# Design review: a minibinder for a Bacteroidota helix-turn-helix motif

Target, a helix-turn-helix motif from Bacteroidota: MSTVTVQVIKTEADYQEALRRLRQLLNAPQDTPEGDEADVLTLLITAYEDKHVHIEPADPVEVIKLAMDQKDLKQADLAPYMGGRTRVSEVLNRKRGLTKSMIISLSKAFDIPVEALMPKV

Starting binder, 65 residues: MPNYLSMNPHEAFKELRREFGRFFPPDDPDARKVLRKLLRVAKRFKKNSPRLELLYEEIKEKLSQ

Predicted complex (target, then binder):
Amino acid sequence: MSTVTVQVIKTEADYQEALRRLRQLLNAPQDTPEGDEADVLTLLITAYEDKHVHIEPADPVEVIKLAMDQKDLKQADLAPYMGGRTRVSEVLNRKRGLTKSMIISLSKAFDIPVEALMPKV
Amino acid sequence: MPNYLSMNPHEAFKELRREFGRFFPPDDPDARKVLRKLLRVAKRFKKNSPRLELLYEEIKEKLSQ
Repeated sequence: MSTVTVQVIKTEADYQEALRRLRQLLNAPQDTPEGDEADVLTLLITAYEDKHVHIEPADPVEVIKLAMDQKDLKQADLAPYMGGRTRVSEVLNRKRGLTKSMIISLSKAFDIPVEALMPKV
Repeated sequence: MPNYLSMNPHEAFKELRREFGRFFPPDDPDARKVLRKLLRVAKRFKKNSPRLELLYEEIKEKLSQ
């Protein structure tokens, strides 16, 4: 019986070295030895992170900006759902938080997952 | 471009890395447009884990070239 040995990440030091190596490989093309190494490292790193790393809450402003980019929306397109263009600008500049009403309206209008727009507290 | 809005961070990382592995000529406006879109996606996810933050930084560096 032949076996394949795969080194799991057991310590913070192992994790940091794996991250260092992964960084070197992130631009590697698919279906190359370097790309395959990156994909294997990603699996190992993800397993470690799932056990040891606290996931930061979503950043709603970045989610809105991503939705605007993916759906080709301008601030004017958001205004009806956020109480006007001034409110859109204030939210995008982090001067005003999203209200529950804005979250519901944006989620429905643009198919944005509600949990992506929820504040972290 | 894939629908990154519906992806979890693991799915987003895999798709971003796949796209980032394409060839991006330094002076090609179409390549730069793709890199800018990847950067915006990576920016959305970068706080979810150190591996996503690394990907964001590498795309940003590539775009600065």

The modelled site had two main parts. Binder helices 1 and 3 covered a hydrophobic patch around target L19, L26 and I45, bordered by target R23, D39 and E49. The binder's N-terminal loop and helix 2 met the target helix carrying E62, L66, D69 and Q70.

Every structure and every effect on binding described here was computed, and none was measured. Each trial made two changes to the incumbent, the best design up to that point. Residues belong to the binder unless identified as the target's.

## Trial 1: H10Y and R51A

H10, in helix 1, grazed target T46, while R51, in helix 3, lay against target I45 and formed a salt bridge with target E49. Placed in the starting design, the changes shifted predicted binding unfavorably and were dropped.

Y10 spread over target T46, E49, D50 and I55, but A51 made only a backbone hydrogen bond to target E49. Losing the charge pair may have outweighed the added aromatic contact.

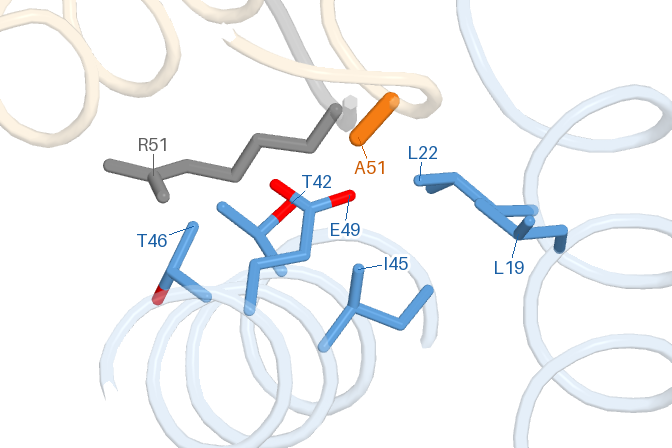
R51A near target I45, T46 and E49, with the old side chain gray, the new one orange and the target's residues blue. Only one of the repeated predictions is pictured each time, with dashes for its possible hydrogen bonds; some don't hold up in repeat predictions, and the text doesn't count them.

## Trial 2: F13V and P50A

F13, in helix 1, rested on target L26 and T42, and P50, at the start of helix 3, met target Y15. The pair was predicted to disfavor complex formation strongly.

The binder could not be placed reliably. Valine may have been too small to fill the ring's space, though neither change was isolated.

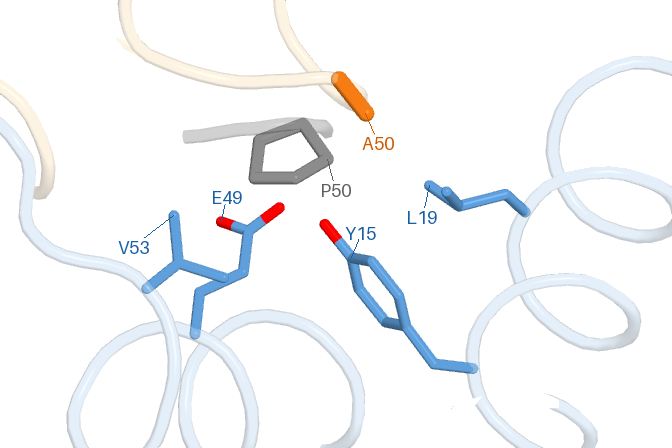
P50A beside target Y15, L19, E49 and V53.

## Trial 3: L5N and R51K

L5, in the N-terminal loop, touched target L66 and A67, and its backbone hydrogen-bonded to target Q70. R51 still met target I45 and E49. Carrying both changes, the design was predicted to be a far stronger binder, and it became the incumbent.

N5 stayed against target L66 and hydrogen-bonded to the backbone of target V63. K51 preserved arginine's contacts, adding a hydrogen bond to target T46 and a backbone one to target E49. H10 also gained a hydrogen bond to target D50. Lysine may have fitted this acidic edge better, but the gain belonged to the pair.

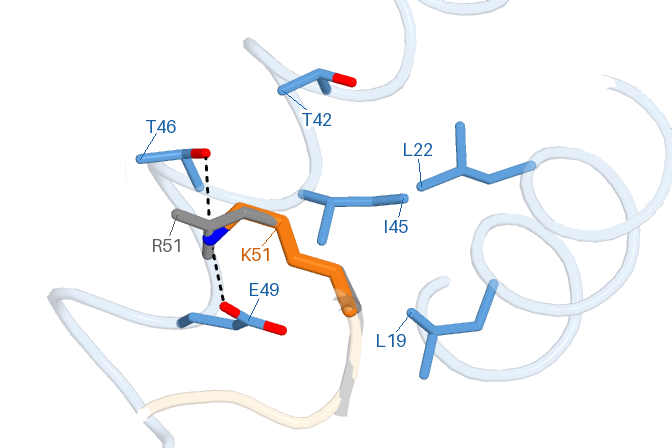
R51K among target T42, I45, T46 and E49.

## Trial 4: G21V and S49D

G21, in helix 1, brushed the target's N27–P29 loop, and S49, just before helix 3, hydrogen-bonded to target E49. In the model, the variant behaved as a severely compromised binder.

V21 settled against that loop and D49 reached target I55, but the new carboxylate sat close to target E49. Repulsion between the two acids plausibly cost more than the extra contact returned.

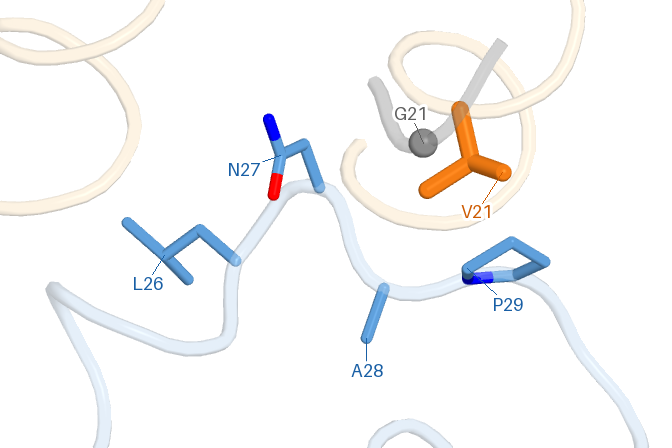
G21V beside target L26, N27, A28 and P29.

## Trial 5: R17E and L54M

R17, in helix 1, formed a salt bridge with target D39, lay along target L26 and A38, and hydrogen-bonded to the target backbone at L25, L26 and A28. L54, in helix 3, contacted target L19 and R23. The variant's interface was predicted to bind worse than the incumbent's.

M54 additionally reached target L22 and L26, whereas E17 lost arginine's network and faced target D39 with a like charge. The charge reversal was the likelier cause.

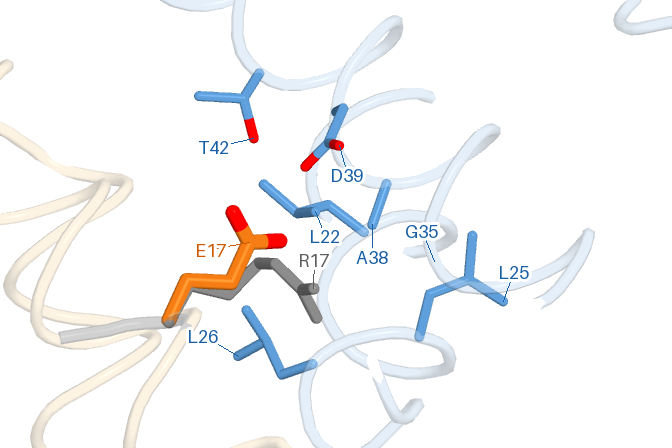
R17E near target L25, L26, A38 and D39.

## Trial 6: R17I and S49G

These changes replaced the arginine paired with target D39 and the serine bonded to target E49. They left the binder's predicted hold on the target about as it was, and the incumbent stayed.

I17 leaned on target L26, and G49 only skimmed target E49 and I55. Neither polar interaction seemed indispensable, which suggested that the acids tried earlier at these positions had done more than remove bonds.

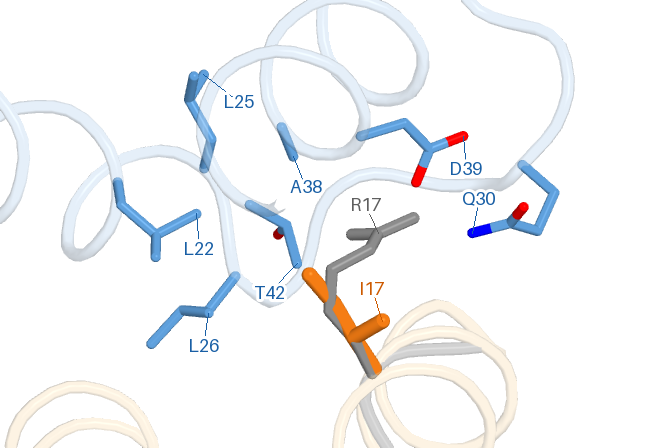
R17I near target L25, L26, A38 and D39.

## Trial 7: S6G and K51E

S6, in the N-terminal loop, made glancing contact with target P113, while K51 engaged target I45, T46 and E49. Placed in the incumbent, the pair shifted computed binding sharply for the worse.

The binder took a different pose, with E51 against target V53 and G6 only lightly engaged. An acid at 51 was probably repelled by target E49, although glycine may also have loosened the loop.

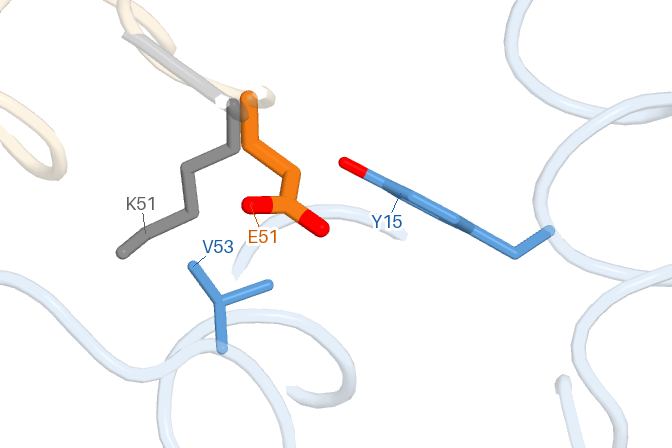
K51E with target Y15 and V53, the old binder laid onto the new pose.

## Trial 8: N5L and R44G

N5 bonded to the backbone of target V63 and touched target L66, and R44, in helix 2, stretched across target E62, V63 and L66. By prediction, the changes heavily disfavored complex formation.

L5 contacted target L66 and A67, G44 scarcely reached the target, and K51 lost its bond to target T46. Glycine removes a long side chain and tends to destabilize helices, making R44G the stronger suspect.

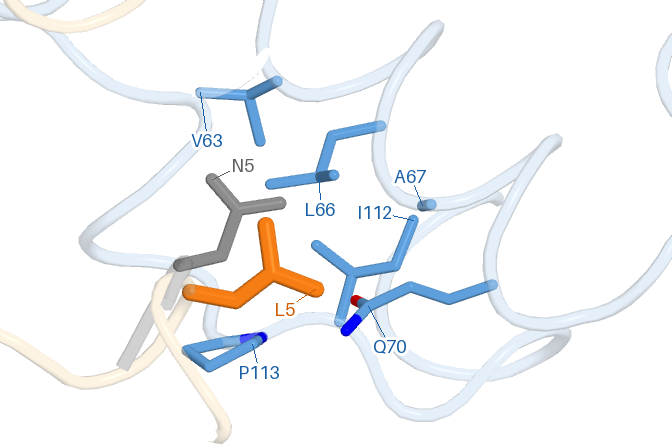
N5L among target V63, L66, A67 and Q70.

## Trial 9: F13E and K51E

F13 covered target L26 and T42, and K51 paired with target E49. With both turned to glutamate, the design was expected to be a much weaker binder than the incumbent.

The pose shifted, and E51 formed a salt bridge with target R23 instead. E13 remained on target L26, while H10 lost its bond to target D50. A charge on the hydrophobic patch and the broken pairing with target E49 could both have contributed.

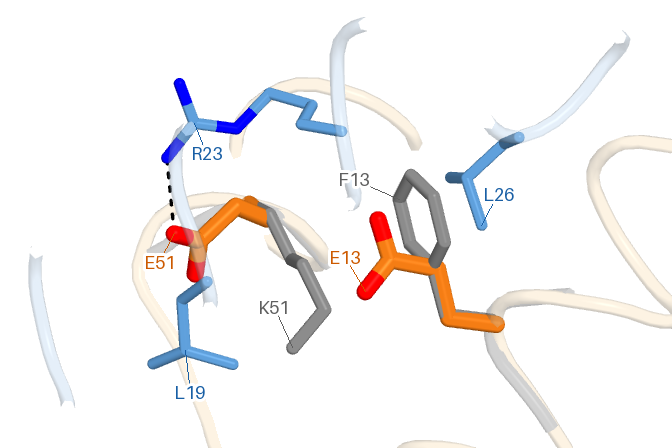
K51E and F13E with target L19, R23 and L26, the old binder laid onto the new pose.

## Trial 10: S6K and N48F

S6 lay at the edge of target P113, and N48, at the end of helix 2, hydrogen-bonded to the backbone of target E56. The variant behaved as an improved binder in the model and became the incumbent.

K6 formed a salt bridge with target D111 and rested on target P113, and N3 gained a bond to the target backbone at D111. F48 exchanged the hydrogen bond for hydrophobic contact with target I55. Either new anchor, or both, could explain the gain.

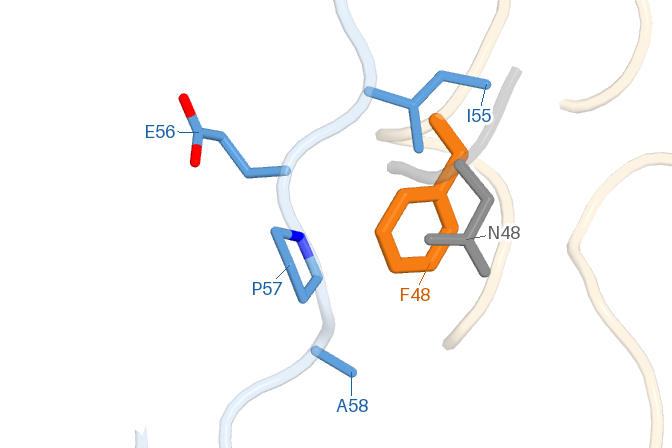
N48F beside target I55, E56, P57 and A58.

## Trial 11: Y4R and R17M

Y4, in the N-terminal loop, sat against target L66 and Q70, while R17 held its network around target L26 and D39. For this variant, the interface was computed to bind far worse.

No dependable pose emerged, so contacts could not explain the result. Losing the ring at 4 was one possible cause, since R17 had been replaced without evident cost in trial 6.

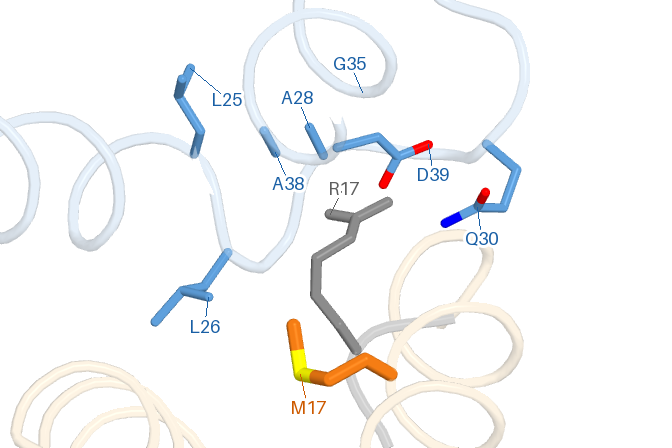
R17M near target L26, A38 and D39, the variant laid onto the earlier design's pose.

## Trial 12: R17L and P50R

R17 bridged to target D39, and P50 abutted target Y15. The changes left the modelled hold on the target much looser than the incumbent's.

L17 touched only target L26, which F13 no longer reached. R50 contacted target Y15 and L19, with a backbone bond to target E49. Arginine may have been too bulky at the start of helix 3, or leucine may have fitted less well than isoleucine at 17.

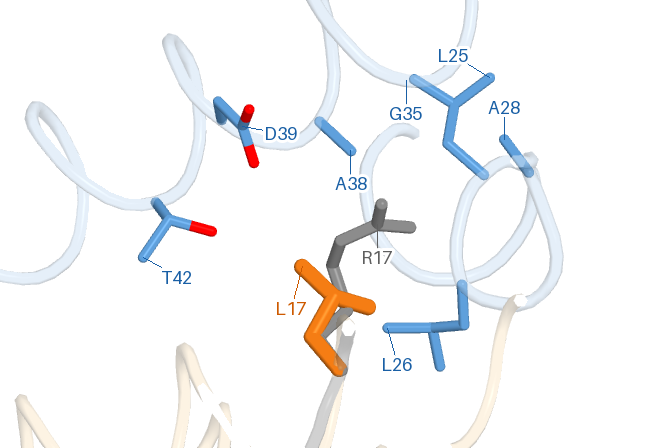
R17L near target L25, L26, A38 and D39.

## Trial 13: M1P and N5L

M1 had no lasting contact with the target. N5 by now touched target L66, A67 and I112 and hydrogen-bonded to target V63 and Q70. Placed in the incumbent, the changes left predicted binding about where it was, and they were not kept.

P1 also stayed free, and L5 retained contact with target L66 and A67. Asparagine thus looked dispensable here, pointing tentatively to R51K in trial 3 and R44G in trial 8.

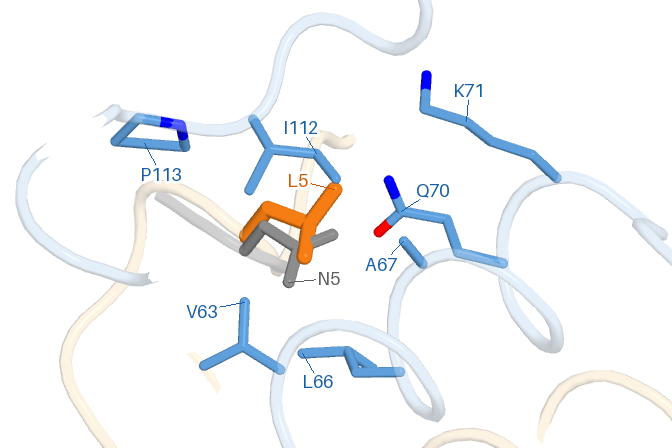
N5L among target V63, L66, A67, Q70 and I112.

## Trial 14: H10Y and L54E

H10 touched target T46 and hydrogen-bonded to target D50, while L54 lay on target L19 and R23. The pair was predicted to work strongly against complex formation.

The model found no trustworthy arrangement. Y10 had been compatible with a bound pose in trial 1, so a carboxylate beside target L19 was a plausible, unproven cause.

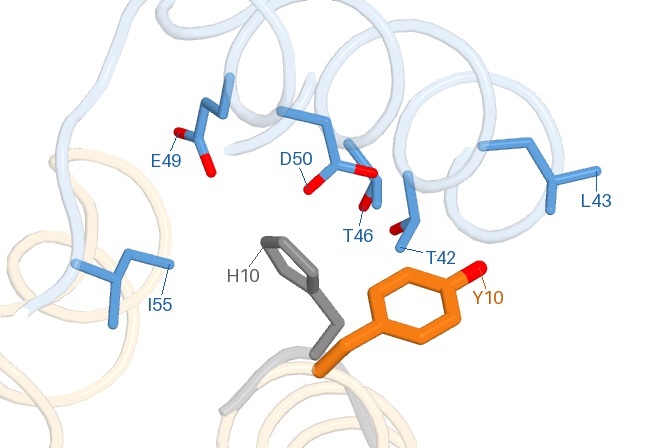
H10Y near target T46, E49 and D50, the variant laid onto the earlier design's pose.

## Trial 15: F13V and V41I

F13 met target L26 and T42, and V41, in helix 2, touched target Q70. Carrying these changes, the design was modelled as a far weaker binder.

Its position on the target was unresolved. As in trial 2, shrinking F13 may have uncovered the hydrophobic patch, but extra bulk at 41 could also have mattered.

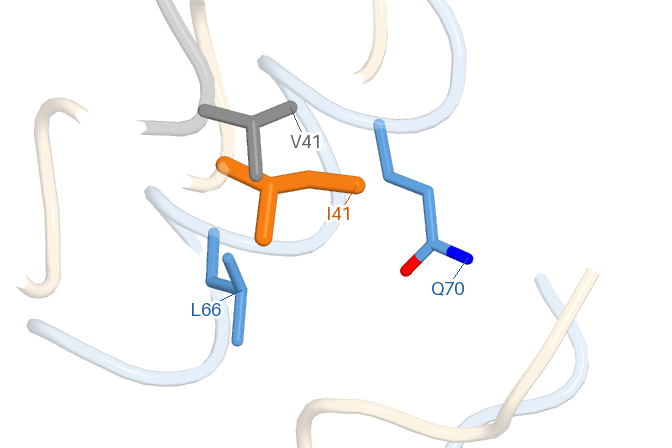
V41I beside target L66 and Q70.

## Trial 16: H10Y and V41I

H10 contacted target T46 and D50, and V41 adjoined target Q70. In prediction, the variant behaved as a badly compromised binder.

Again there was no reliable structure to inspect. Both changes enlarged interface side chains and may have caused crowding, though neither was ever tried alone.

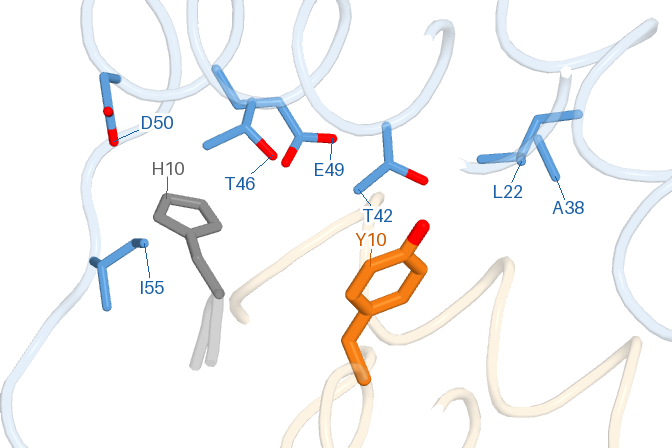
H10Y near target T46, D50 and I55, the variant laid onto the earlier design's pose.

## Trial 17: K6E and R44Q

K6 paired with target D111, while R44 bridged to target E62 and D69 and lay across target K65 and L66. This variant's interface was expected to bind much worse.

E6 kept only target P113, and Q44 only target L66. N3 also lost its bonds to target D111. Removing positive charge opposite these acids was the likely reason, with each change's share unknown.

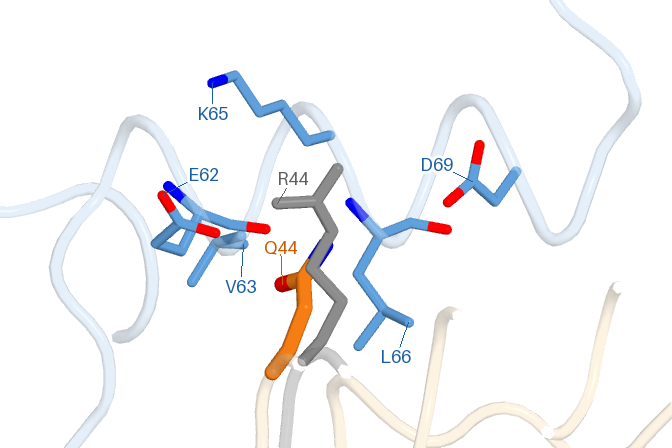
R44Q facing target E62, K65, L66 and D69.

## Trial 18: Y4F and P50A

Y4 rested on target L66 and Q70, and P50 on target Y15. The changes left the computed hold essentially unchanged, and the incumbent was retained.

F4 reproduced tyrosine's contacts, suggesting that the hydroxyl mattered little. A50 touched target L19 and made a backbone bond to target E49. Its tolerance here made F13V the more probable cause in trial 2.

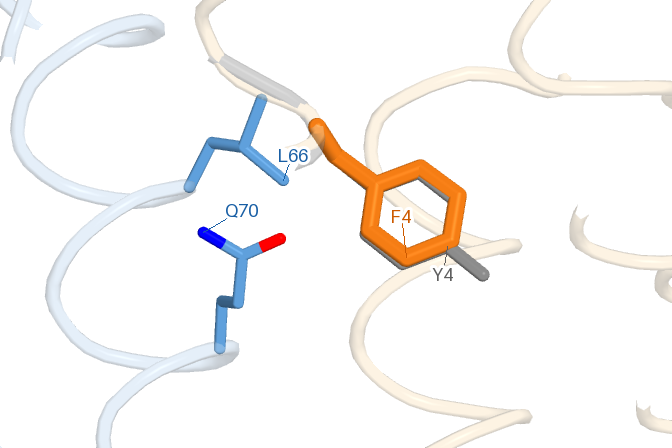
Y4F beside target L66 and Q70.

## Trial 19: Y4G and P50D

The same two residues were replaced, Y4 at target L66 and Q70 and P50 at target Y15. In the incumbent, these changes shifted predicted binding very unfavorably.

No credible pose was obtained. Glycine removed the ring and aspartate probably brought negative charge near target E49, so either might have been responsible.

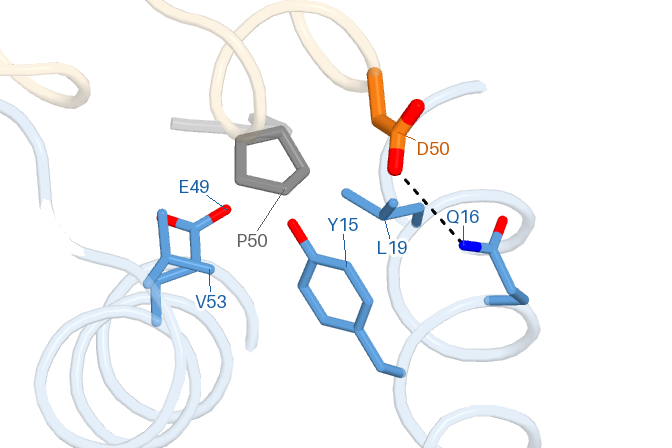
P50D near target Y15, L19, E49 and V53.

## The resulting design

The best design came from trial 10 and carried L5N, S6K, N48F and R51K. It was predicted to bind far better than the start, through a confidently modelled interface.

Final sequence: MPNYNKMNPHEAFKELRREFGRFFPPDDPDARKVLRKLLRVAKRFKKFSPKLELLYEEIKEKLSQ

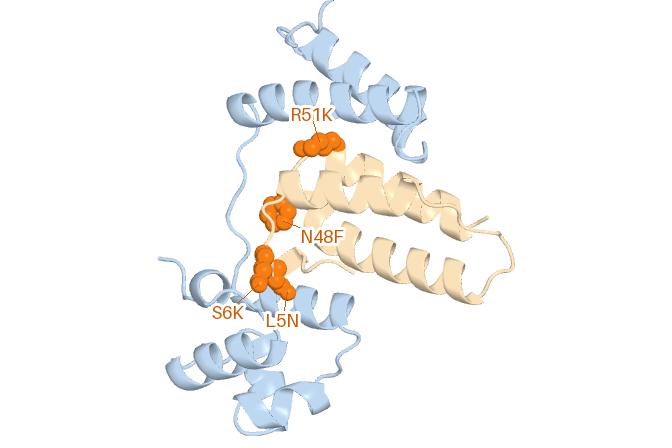
The final complex, with the target pale blue, the binder pale orange and the side chains that differ from the start as orange spheres.

## What this target wants from a binder

The predictions favored hydrophobic contact ringed by positive charge, although paired changes made each assignment an inference. F13 and L54 covered the patch around target L26 and L19, F48 met target I55, and either tyrosine or phenylalanine at 4 suited target L66 and Q70. Around them, K51 paired with target E49, R44 with target E62 and D69, and K6 with target D111.

There was room for leucine at 5, isoleucine at 17, glycine at 49 and alanine at 50. Designs with tyrosine at 10, leucine or methionine at 17, isoleucine at 41 or arginine at 50 were all predicted to bind worse. Above all, the predictions argued for keeping the rings at 4 and 13 and avoiding new acids at this interface: every variant that put one at 6, 13, 17, 49, 50, 51 or 54 fell behind its incumbent.